The target is a DUF333 domain-containing protein: MKKLIVPMLVIVAAATSAFSTNASAKRSSALVPGFIPHNAQGTDCELKNSCSNVNNGIVCRVGQVSTGAQLKIMNDNDECVLTGYKP

The starting binder is a nanobody (VHH), numbered sequentially along its chain: QVQLVETGGGLVQPGGSLRLSCTASGFKFSFYYMHWVRQAPGKGLEWLSSINPFSDLISYADSVKGRFTISRDNAKNTLYLQMNSLQPDDTAVYFCARDKLPDYPGLLGYWGQGTQVTVSS

Computed backbone of the complex, before any changes:
């Protein structure tokens, strides 16, 4: 099977970080999609704009402006319930 | 079930151009970074390019920068690779890939069967 021939993890260090020139194999700084959750479970998500996954004390918002609605980022189960931060 | 299907490969002469497509199903395509990788005969897997959901964060390997262009159409659930100035060293099976996790760009977890690109004079 071709899928079995290419069953590898690819570290895309240069592609995975908008804040750093050297992304690591660790989950650290990255721009990730930010969502409006339409239910408390985070299973109905509306994509809006990028958020940072690094806590810098400023939450991610629609349009990245202080009057925008707060955005959430995905957990490992495709639920948009985690706090995202301003890039 | 996540499915990725690459098409558009073929035989092309050196200096030629080719456009690959990858049709996605079984997941929300617009939510994920997408990637192109290739495997040349007798070689390991080589990352080529990545694009975020908004097409505003795009990166390329040095070996293809300036010759290849990644793009996506989220309305069609389709990823593209425009390949120009092709050379024999570009001969490979080309795969599109999705991240394993939506909040860890670059940790690949899914890819298709691939499409063969052969550059030969």
């Amino acid at each position: 099977m071709k899928k079995l021939i290419v069953p590898m993890l690819v570290i895309v260090a240069a592609a995975t970080s908008a804040f750093s020139t050297n992304a690591s194999a660790k989950r650290s700084s990255a721009l990730v999609p930010g969502f409006i959750p339409h239910n408390a479970q985070g299973t109905d998500c509306e994509l809006k704009n990028s958020c940072s996954n690094v806590n810098n004390g400023i939450v991610c918002r629609v349009g990245q402006v202080s009057t925008g609605a707060q955005l959430k980022i995905m957990n490992d189960n495709d639920e948009c319930v985690l706090t995202g931060y301003k890039p | 079930q996540v499915q990725l299907v690459e098409t558009g490969g073929g035989l092309v002469q050196p200096g030629g151009s080719l456009r690959l497509s990858c049709t996605a199903s079984g997941f929300k395509f617009s939510f994920y970074y997408m990637h192109w990788v290739r495997q040349a005969p007798g070689k390991g897997l080589e990352w080529l390019s990545s694009i975020n959901p908004f097409s505003d964060l795009i990166s390329y390997a040095d070996s293809v920068k300036g010759r290849f262009t990644i793009s996506r159409d989220n309305a069609k659930n389709t990823l593209y690779l425009q390949m120009n100035s092709l050379q024999p060293d570009d001969t490979a099976v080309y795969f599109c890939a999705r991240d394993k996790l939506p909040d860890y760009p670059g940790l690949l977890g899914y890819w298709g069967q691939g499409t063969q690109v052969t550059v030969s004079s």

All structures and effects on binding described here are a structure prediction model's estimates, presumably reasonable but not measured.

## Mutant 1: F54→I/Y104→Q

Changing CDR2 and CDR3 together with F54→I/Y104→Q is predicted to weaken binding. In the starting design, F54 lies against the target's L47, K48, N49 and S50, and Y104 rests on its R27. The mutant cannot be placed reliably on the target. Losing either aromatic surface could be responsible, and the starting design is retained.

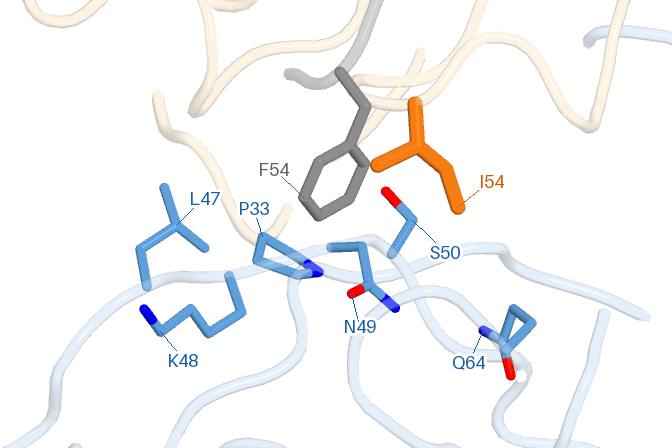
F54→I, with the old side chain in gray, the new one in orange and target residues, including L47 to S50, in blue. Throughout, dashed lines are the polar contacts of just the one model drawn; the text goes by what most predictions agree on, which may be fewer bonds.

## Mutant 2: Y104→R

Y104→R leaves predicted binding about the same. The tyrosine's contact with target R27 is lost, the nanobody shifts, and the arginine finds no consistent partner. The ring thus seems dispensable, but the change brings no clear gain and is not kept.

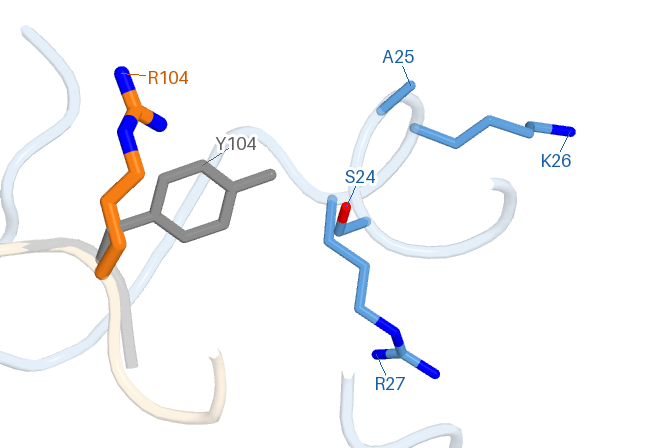
Y104→R beside target residues S24, A25, K26 and R27.

## Mutant 3: L101→D/P105→A

With L101→D/P105→A in CDR3, binding is expected to weaken. L101 originally meets target D76, and P105 sits against target A30 and V32. No dependable binding mode emerges for the mutant. An aspartate may be repelled by D76, and alanine may loosen a loop that proline restrains, but the two effects cannot be separated.

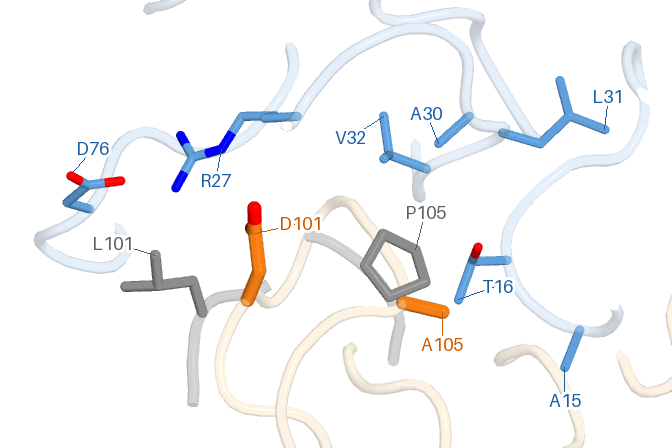
L101→D/P105→A laid onto the earlier design's pose, with target residues including A30, V32 and D76.

## Mutant 4: L101→S/L108→V

The CDR3 pair L101→S/L108→V is predicted to strengthen binding. Where L101 leans on target D76, serine only grazes target D78. V108 preserves the leucine's hydrophobic contact with target V10 and adds one with V12. The nanobody also shifts, bringing its D103 against target M74. Smaller side chains may let the loop settle more favorably, although neither change can be credited alone. Both are carried forward in what is now the best design so far.

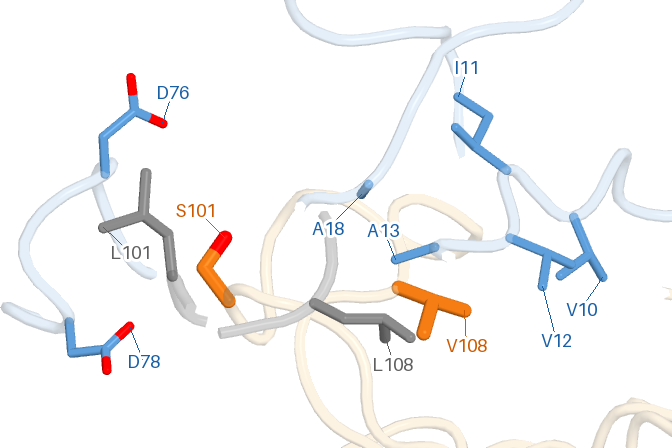
L101→S/L108→V with target residues including V10, V12, D76 and D78.

## Mutant 5: G109→D

G109→D, in CDR3, greatly weakens predicted binding. The glycine has no consistent contact with the target and the mutant's placement is uncertain, so contacts do not explain the loss. The loop may need glycine's backbone freedom, or may have no room for a charged side chain here.

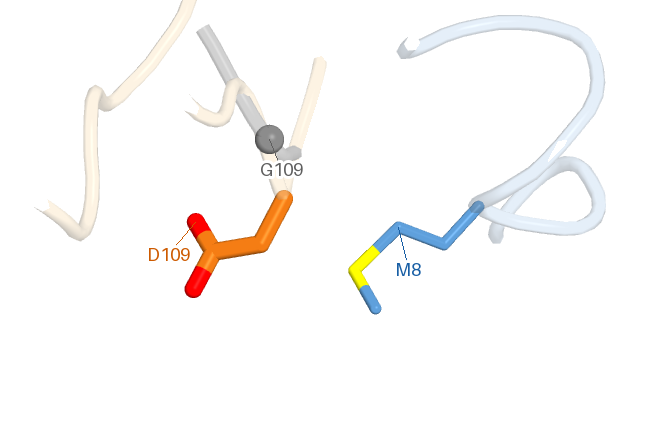
G109→D shown with target residue M8.

## Mutant 6: S30→W/P105→L

Combining changes in CDR1 and CDR3, S30→W/P105→L is predicted to weaken binding sharply. In the best design so far, S30 just brushes target L47 and P105 rests on target V32. Both replacements are larger and could crowd the interface, while leucine also removes proline's backbone constraint. The mutant yields no reliable complex in which to examine these possibilities.

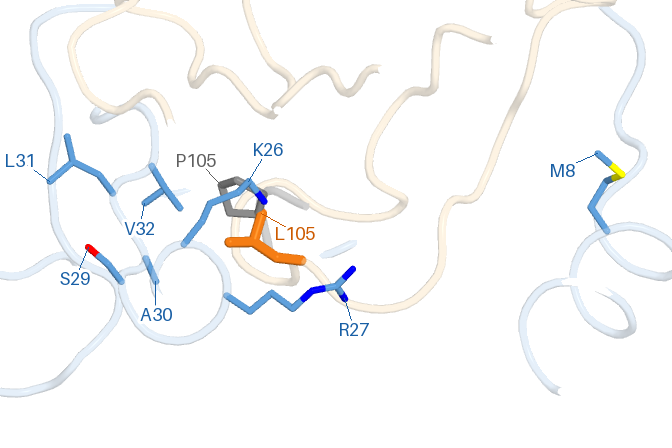
P105→L among target residues including A30, L31 and V32.

## Mutant 7: F31→L

The single CDR1 change F31→L causes a large drop in predicted binding. F31 nestles against a hydrophobic patch formed by the target's F35, C45, L47 and M74, and with leucine the nanobody has no well-defined position. Since leucine is also nonpolar, hydrophobicity alone appears insufficient, and the patch probably favors the broad, flat ring.

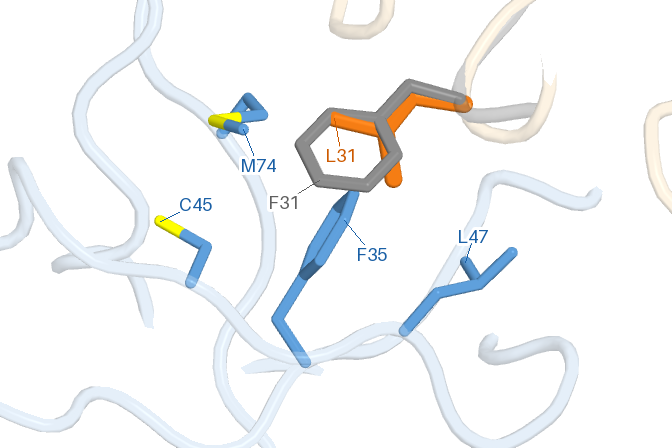
F31→L superimposed on the earlier design's pose, with target F35, C45, L47 and M74.

## Mutant 8: H35→V/V108→M

For H35→V/V108→M, the prediction is much weaker binding. H35, in CDR1, makes no lasting contact with the target, whereas V108 fits against target V10 and V12. The longer methionine may spoil that fit, or losing the histidine may alter how the binder's loops are supported. The modelled complex is too uncertain to decide between them.

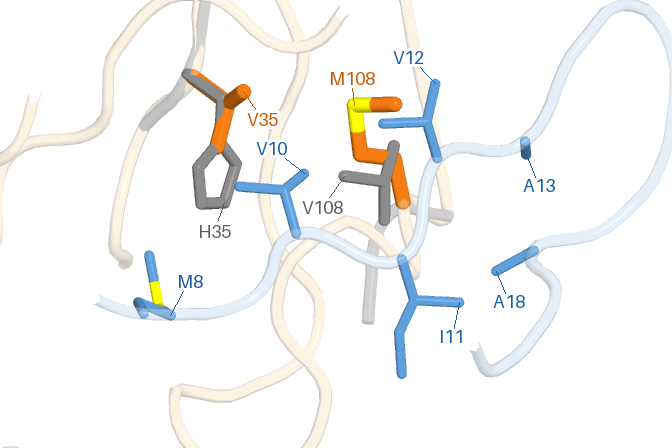
H35→V/V108→M laid onto the earlier design's pose, with target residues including V10 and V12.

## Mutant 9: F31→M

F31→M is predicted to weaken binding severely. Methionine is flexible and could in principle adapt to the target's F35, C45, L47 and M74, yet no convincing arrangement results. Together with the leucine mutant, this suggests that an aliphatic chain cannot stand in for the rigid phenyl ring.

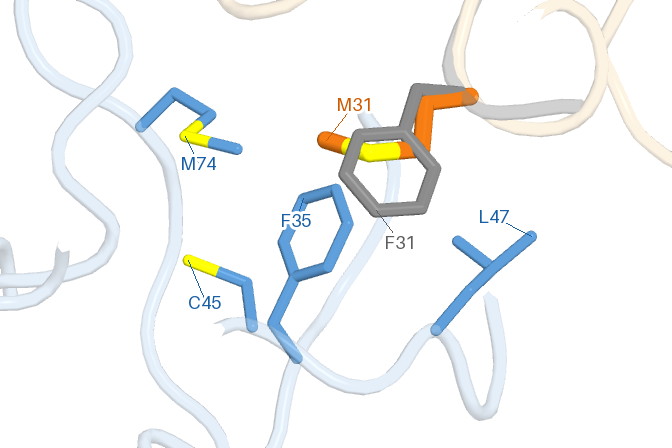
F31→M overlaid on the earlier design's pose, with target F35, C45, L47 and M74.

## Mutant 10: S101→M

After S101→M, computed binding is weaker. The serine's light contact with target D78 gives way to methionine lying against target V32, and the nanobody moves. Its K100 gains a salt bridge to target D78 and a hydrogen bond to the backbone of target D76, while its D103 escapes the like charge of D76. However, D103 also leaves target M74, and binder P105 loses target V32. The new interactions apparently do not repay the packing they displace.

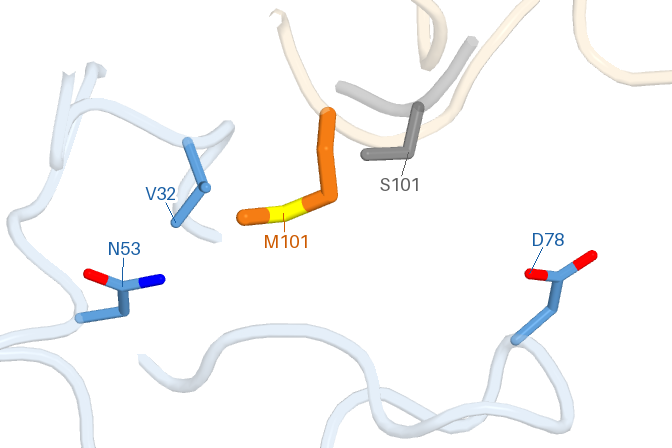
S101→M with target residues V32, N53 and D78.

## Mutant 11: S101→G/Y104→D

Together, S101→G/Y104→D are expected to weaken binding greatly. In the best design so far, S101 sits at the edge of target D78 and Y104 lies against target K26; the mutant has no trustworthy placement. Glycine may make CDR3 too mobile, and another aspartate beside binder D103 may be unwelcome near the target's acidic D76, despite its basic K26 and R27.

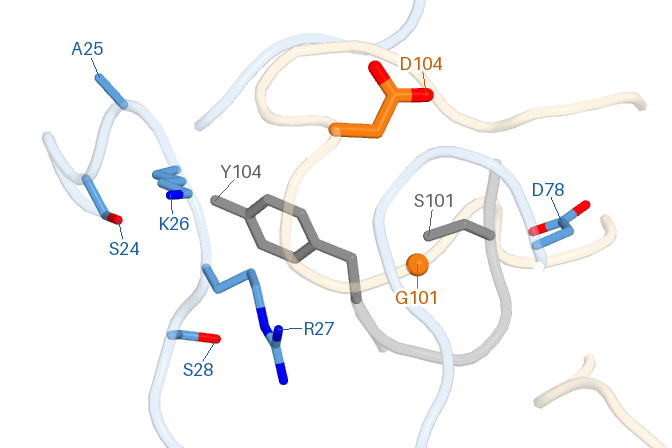
S101→G/Y104→D laid onto the earlier design's pose, with target residues including K26, R27 and D78.

## Mutant 12: P102→N

P102→N, in CDR3, is predicted to weaken binding. The proline ring contacts target M74, offering a nonpolar surface while stiffening the loop. Asparagine is polar and more flexible, so the loss of either property could explain why the nanobody no longer adopts a clear position.

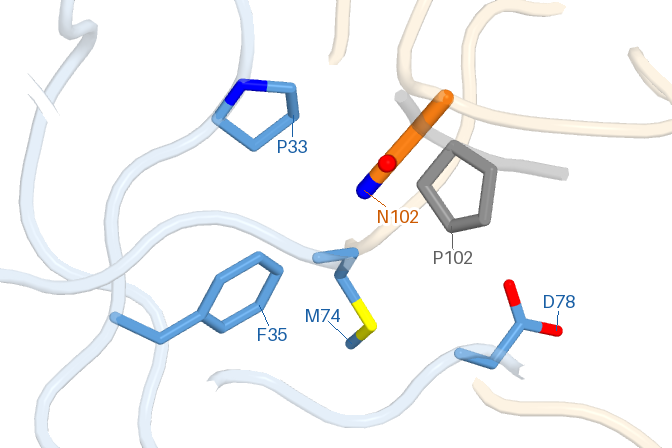
P102→N near target residues P33, F35, M74 and D78.

## Mutant 13: L57→N/G106→F

The double change L57→N/G106→F lowers predicted binding substantially. L57, in CDR2, makes a hydrophobic contact with target L31, and G106, in CDR3, skims target V10 and I11. Asparagine would be a poorer partner for that leucine, and a phenyl ring may not fit where glycine passes the target. Both are inferences, as the mutant's binding mode is unresolved.

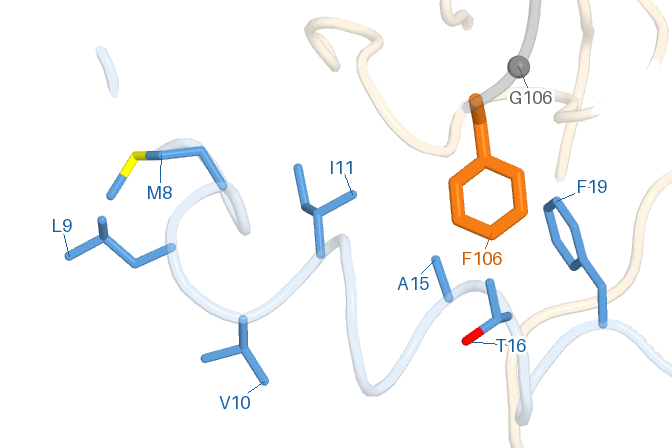
G106→F with target residues including L9, V10, I11 and F19.

## Mutant 14: Y104→R

Y104→R, now made alongside S101 and V108, is predicted to strengthen binding greatly. The tyrosine's contact with target K26 is replaced by an arginine that lies along target R27 and forms a salt bridge with target D76. That bridge plausibly outweighs the repulsion between the two arginines.

The same change makes no clear difference in mutant 2, which suggests that L101→S/L108→V repositions the loop so that D76 comes within reach. A neutral change can therefore be worth revisiting once its surroundings differ. R104 joins the best design so far.

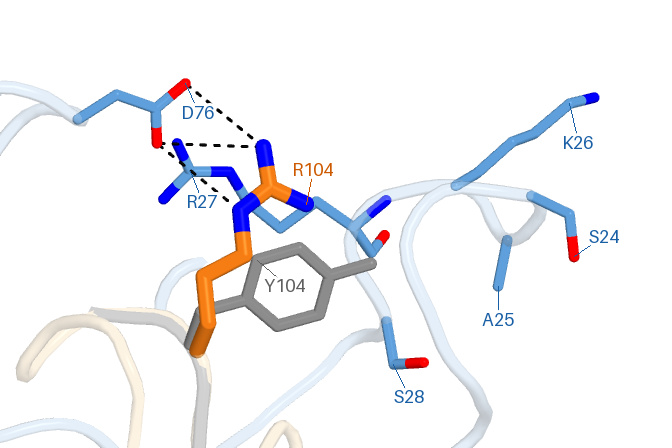
Y104→R with target residues including K26, R27 and D76.

## Mutant 15: N52→R

With N52→R in CDR2, modelled binding falls steeply. The asparagine makes only glancing contact with target S50, and the mutant cannot be positioned with confidence. So slight a contact hardly explains the loss; a long, charged side chain may instead disturb the packing of the binder's neighboring P53 and F54.

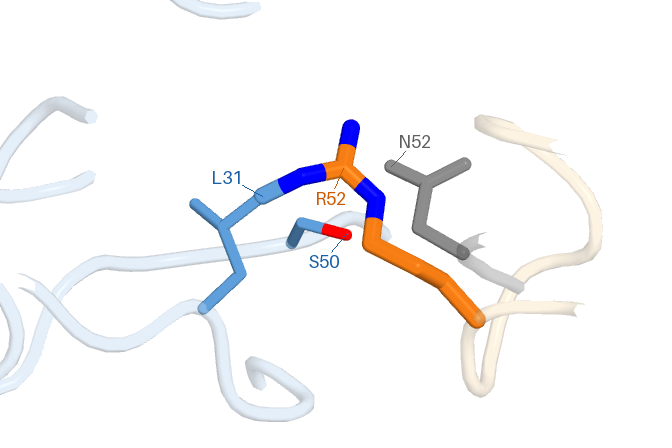
N52→R beside target residues L31 and S50.

## Mutant 16: F31→Y/S101→H

F31→Y/S101→H is predicted to weaken binding markedly. Tyrosine keeps the ring that meets the target's F35, C45, L47 and M74, but brings a hydroxyl to this nonpolar patch. Histidine adds bulk where serine lightly meets target D78. The complex is poorly defined and either change could be responsible, so this does not establish that tyrosine alone is harmful.

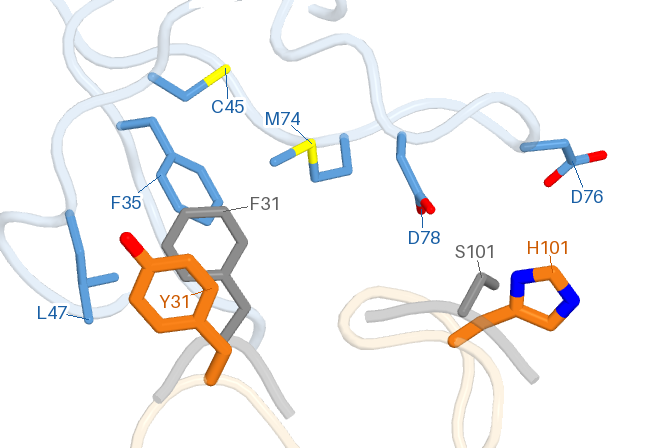
F31→Y/S101→H with target residues F35, C45, L47, M74, D76 and D78.

## Mutant 17: F31→E/V108→K

Introducing F31→E/V108→K gives far weaker predicted binding. In the best design so far, F31 occupies its hydrophobic patch, while V108 contacts target V10 and V12 and shares a backbone hydrogen bond with V10. The mutant finds no credible fit. Burying a charge without a partner is costly, and these changes would probably demand it at both sites.

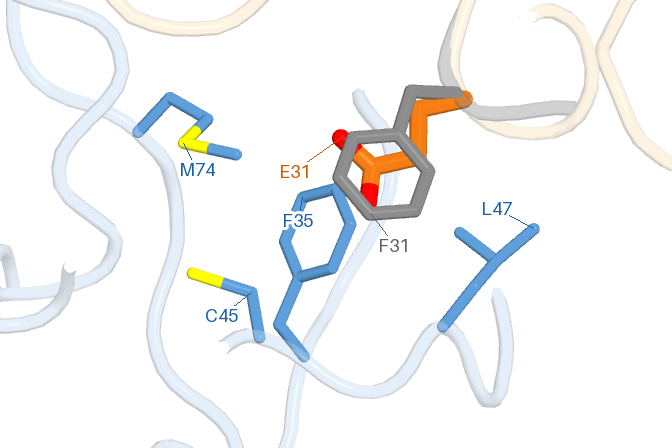
F31→E superimposed on the earlier design's pose, with target F35, C45, L47 and M74.

## Mutant 18: D103→N

The CDR3 change D103→N is predicted to strengthen binding. The aspartate contacts target M74 and forms a salt bridge with target R27, but also sits near the negative charge of target D76. Asparagine is similar in size, uncharged and able to donate hydrogen bonds. It gives up R27, stays against M74, and hydrogen-bonds to D76 and to the target backbone at M74 and N75.

As the nanobody shifts, its S101 gains a hydrogen bond to target D78 and its R104 moves clear of target R27. In exchange, binder P102 and V108 lose contact with target P33 and V10, respectively. Replacing charge repulsion with hydrogen bonds seems to outweigh these losses, and the change is kept.

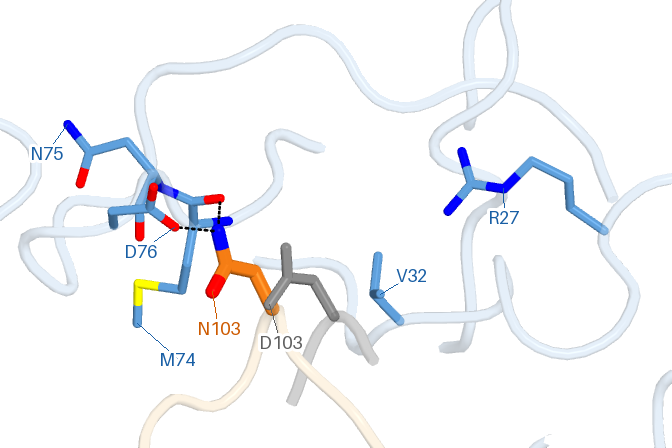
D103→N with target residues R27, V32, M74, N75 and D76.

## The final design and the target's preferences

The best design overall carries L101→S/D103→N/Y104→R/L108→V, all in CDR3, and is predicted to bind far more strongly than the starting nanobody, with a confidently modelled interface.

Its sequence is: QVQLVETGGGLVQPGGSLRLSCTASGFKFSFYYMHWVRQAPGKGLEWLSSINPFSDLISYADSVKGRFTISRDNAKNTLYLQMNSLQPDDTAVYFCARDKSPNRPGLVGYWGQGTQVTVSS

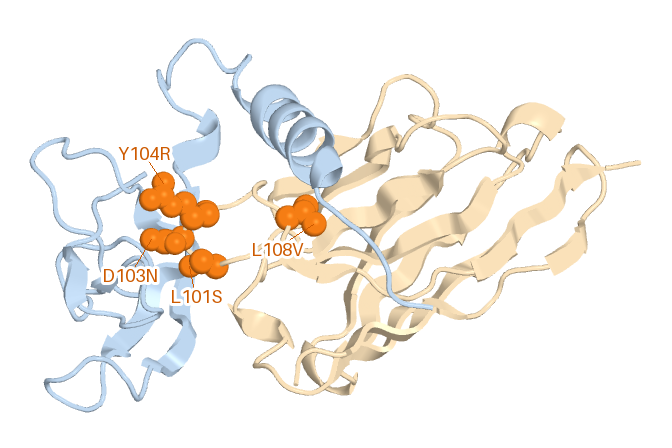
The whole final complex, with the target in pale blue, the binder in pale orange and the side chains that differ from the start as orange spheres.

The predictions favor a binder with a hydrophobic anchor: phenylalanine at position 31, set against the target's F35, C45, L47 and M74. Proline is also preferred to asparagine at 102, beside target M74. Further packing comes from binder P53 on target P33, F54 along target L47 to S50, L57 on target L31 and P105 on target V32, while binder Y33 hydrogen-bonds to the backbone of L31. Binder L107, V108 and W111 meet the target's nonpolar L9, V12 and L4, respectively. None of these further positions is changed alone, so their individual contributions are less certain.

Around the target's acidic D76 and D78, the predictions favor hydrogen-bond donors and a well-placed positive charge: a small serine at 101, a neutral asparagine at 103 and an arginine at 104, whose benefit appears once S101 and V108 are present. They disfavor aliphatic replacements for F31, arginine at 52, methionine at 101, and aspartate at 103 or 109. More tentatively, the paired changes argue against placing charges on the target's hydrophobic patches or adding bulk at binder positions 105, 106 and 108.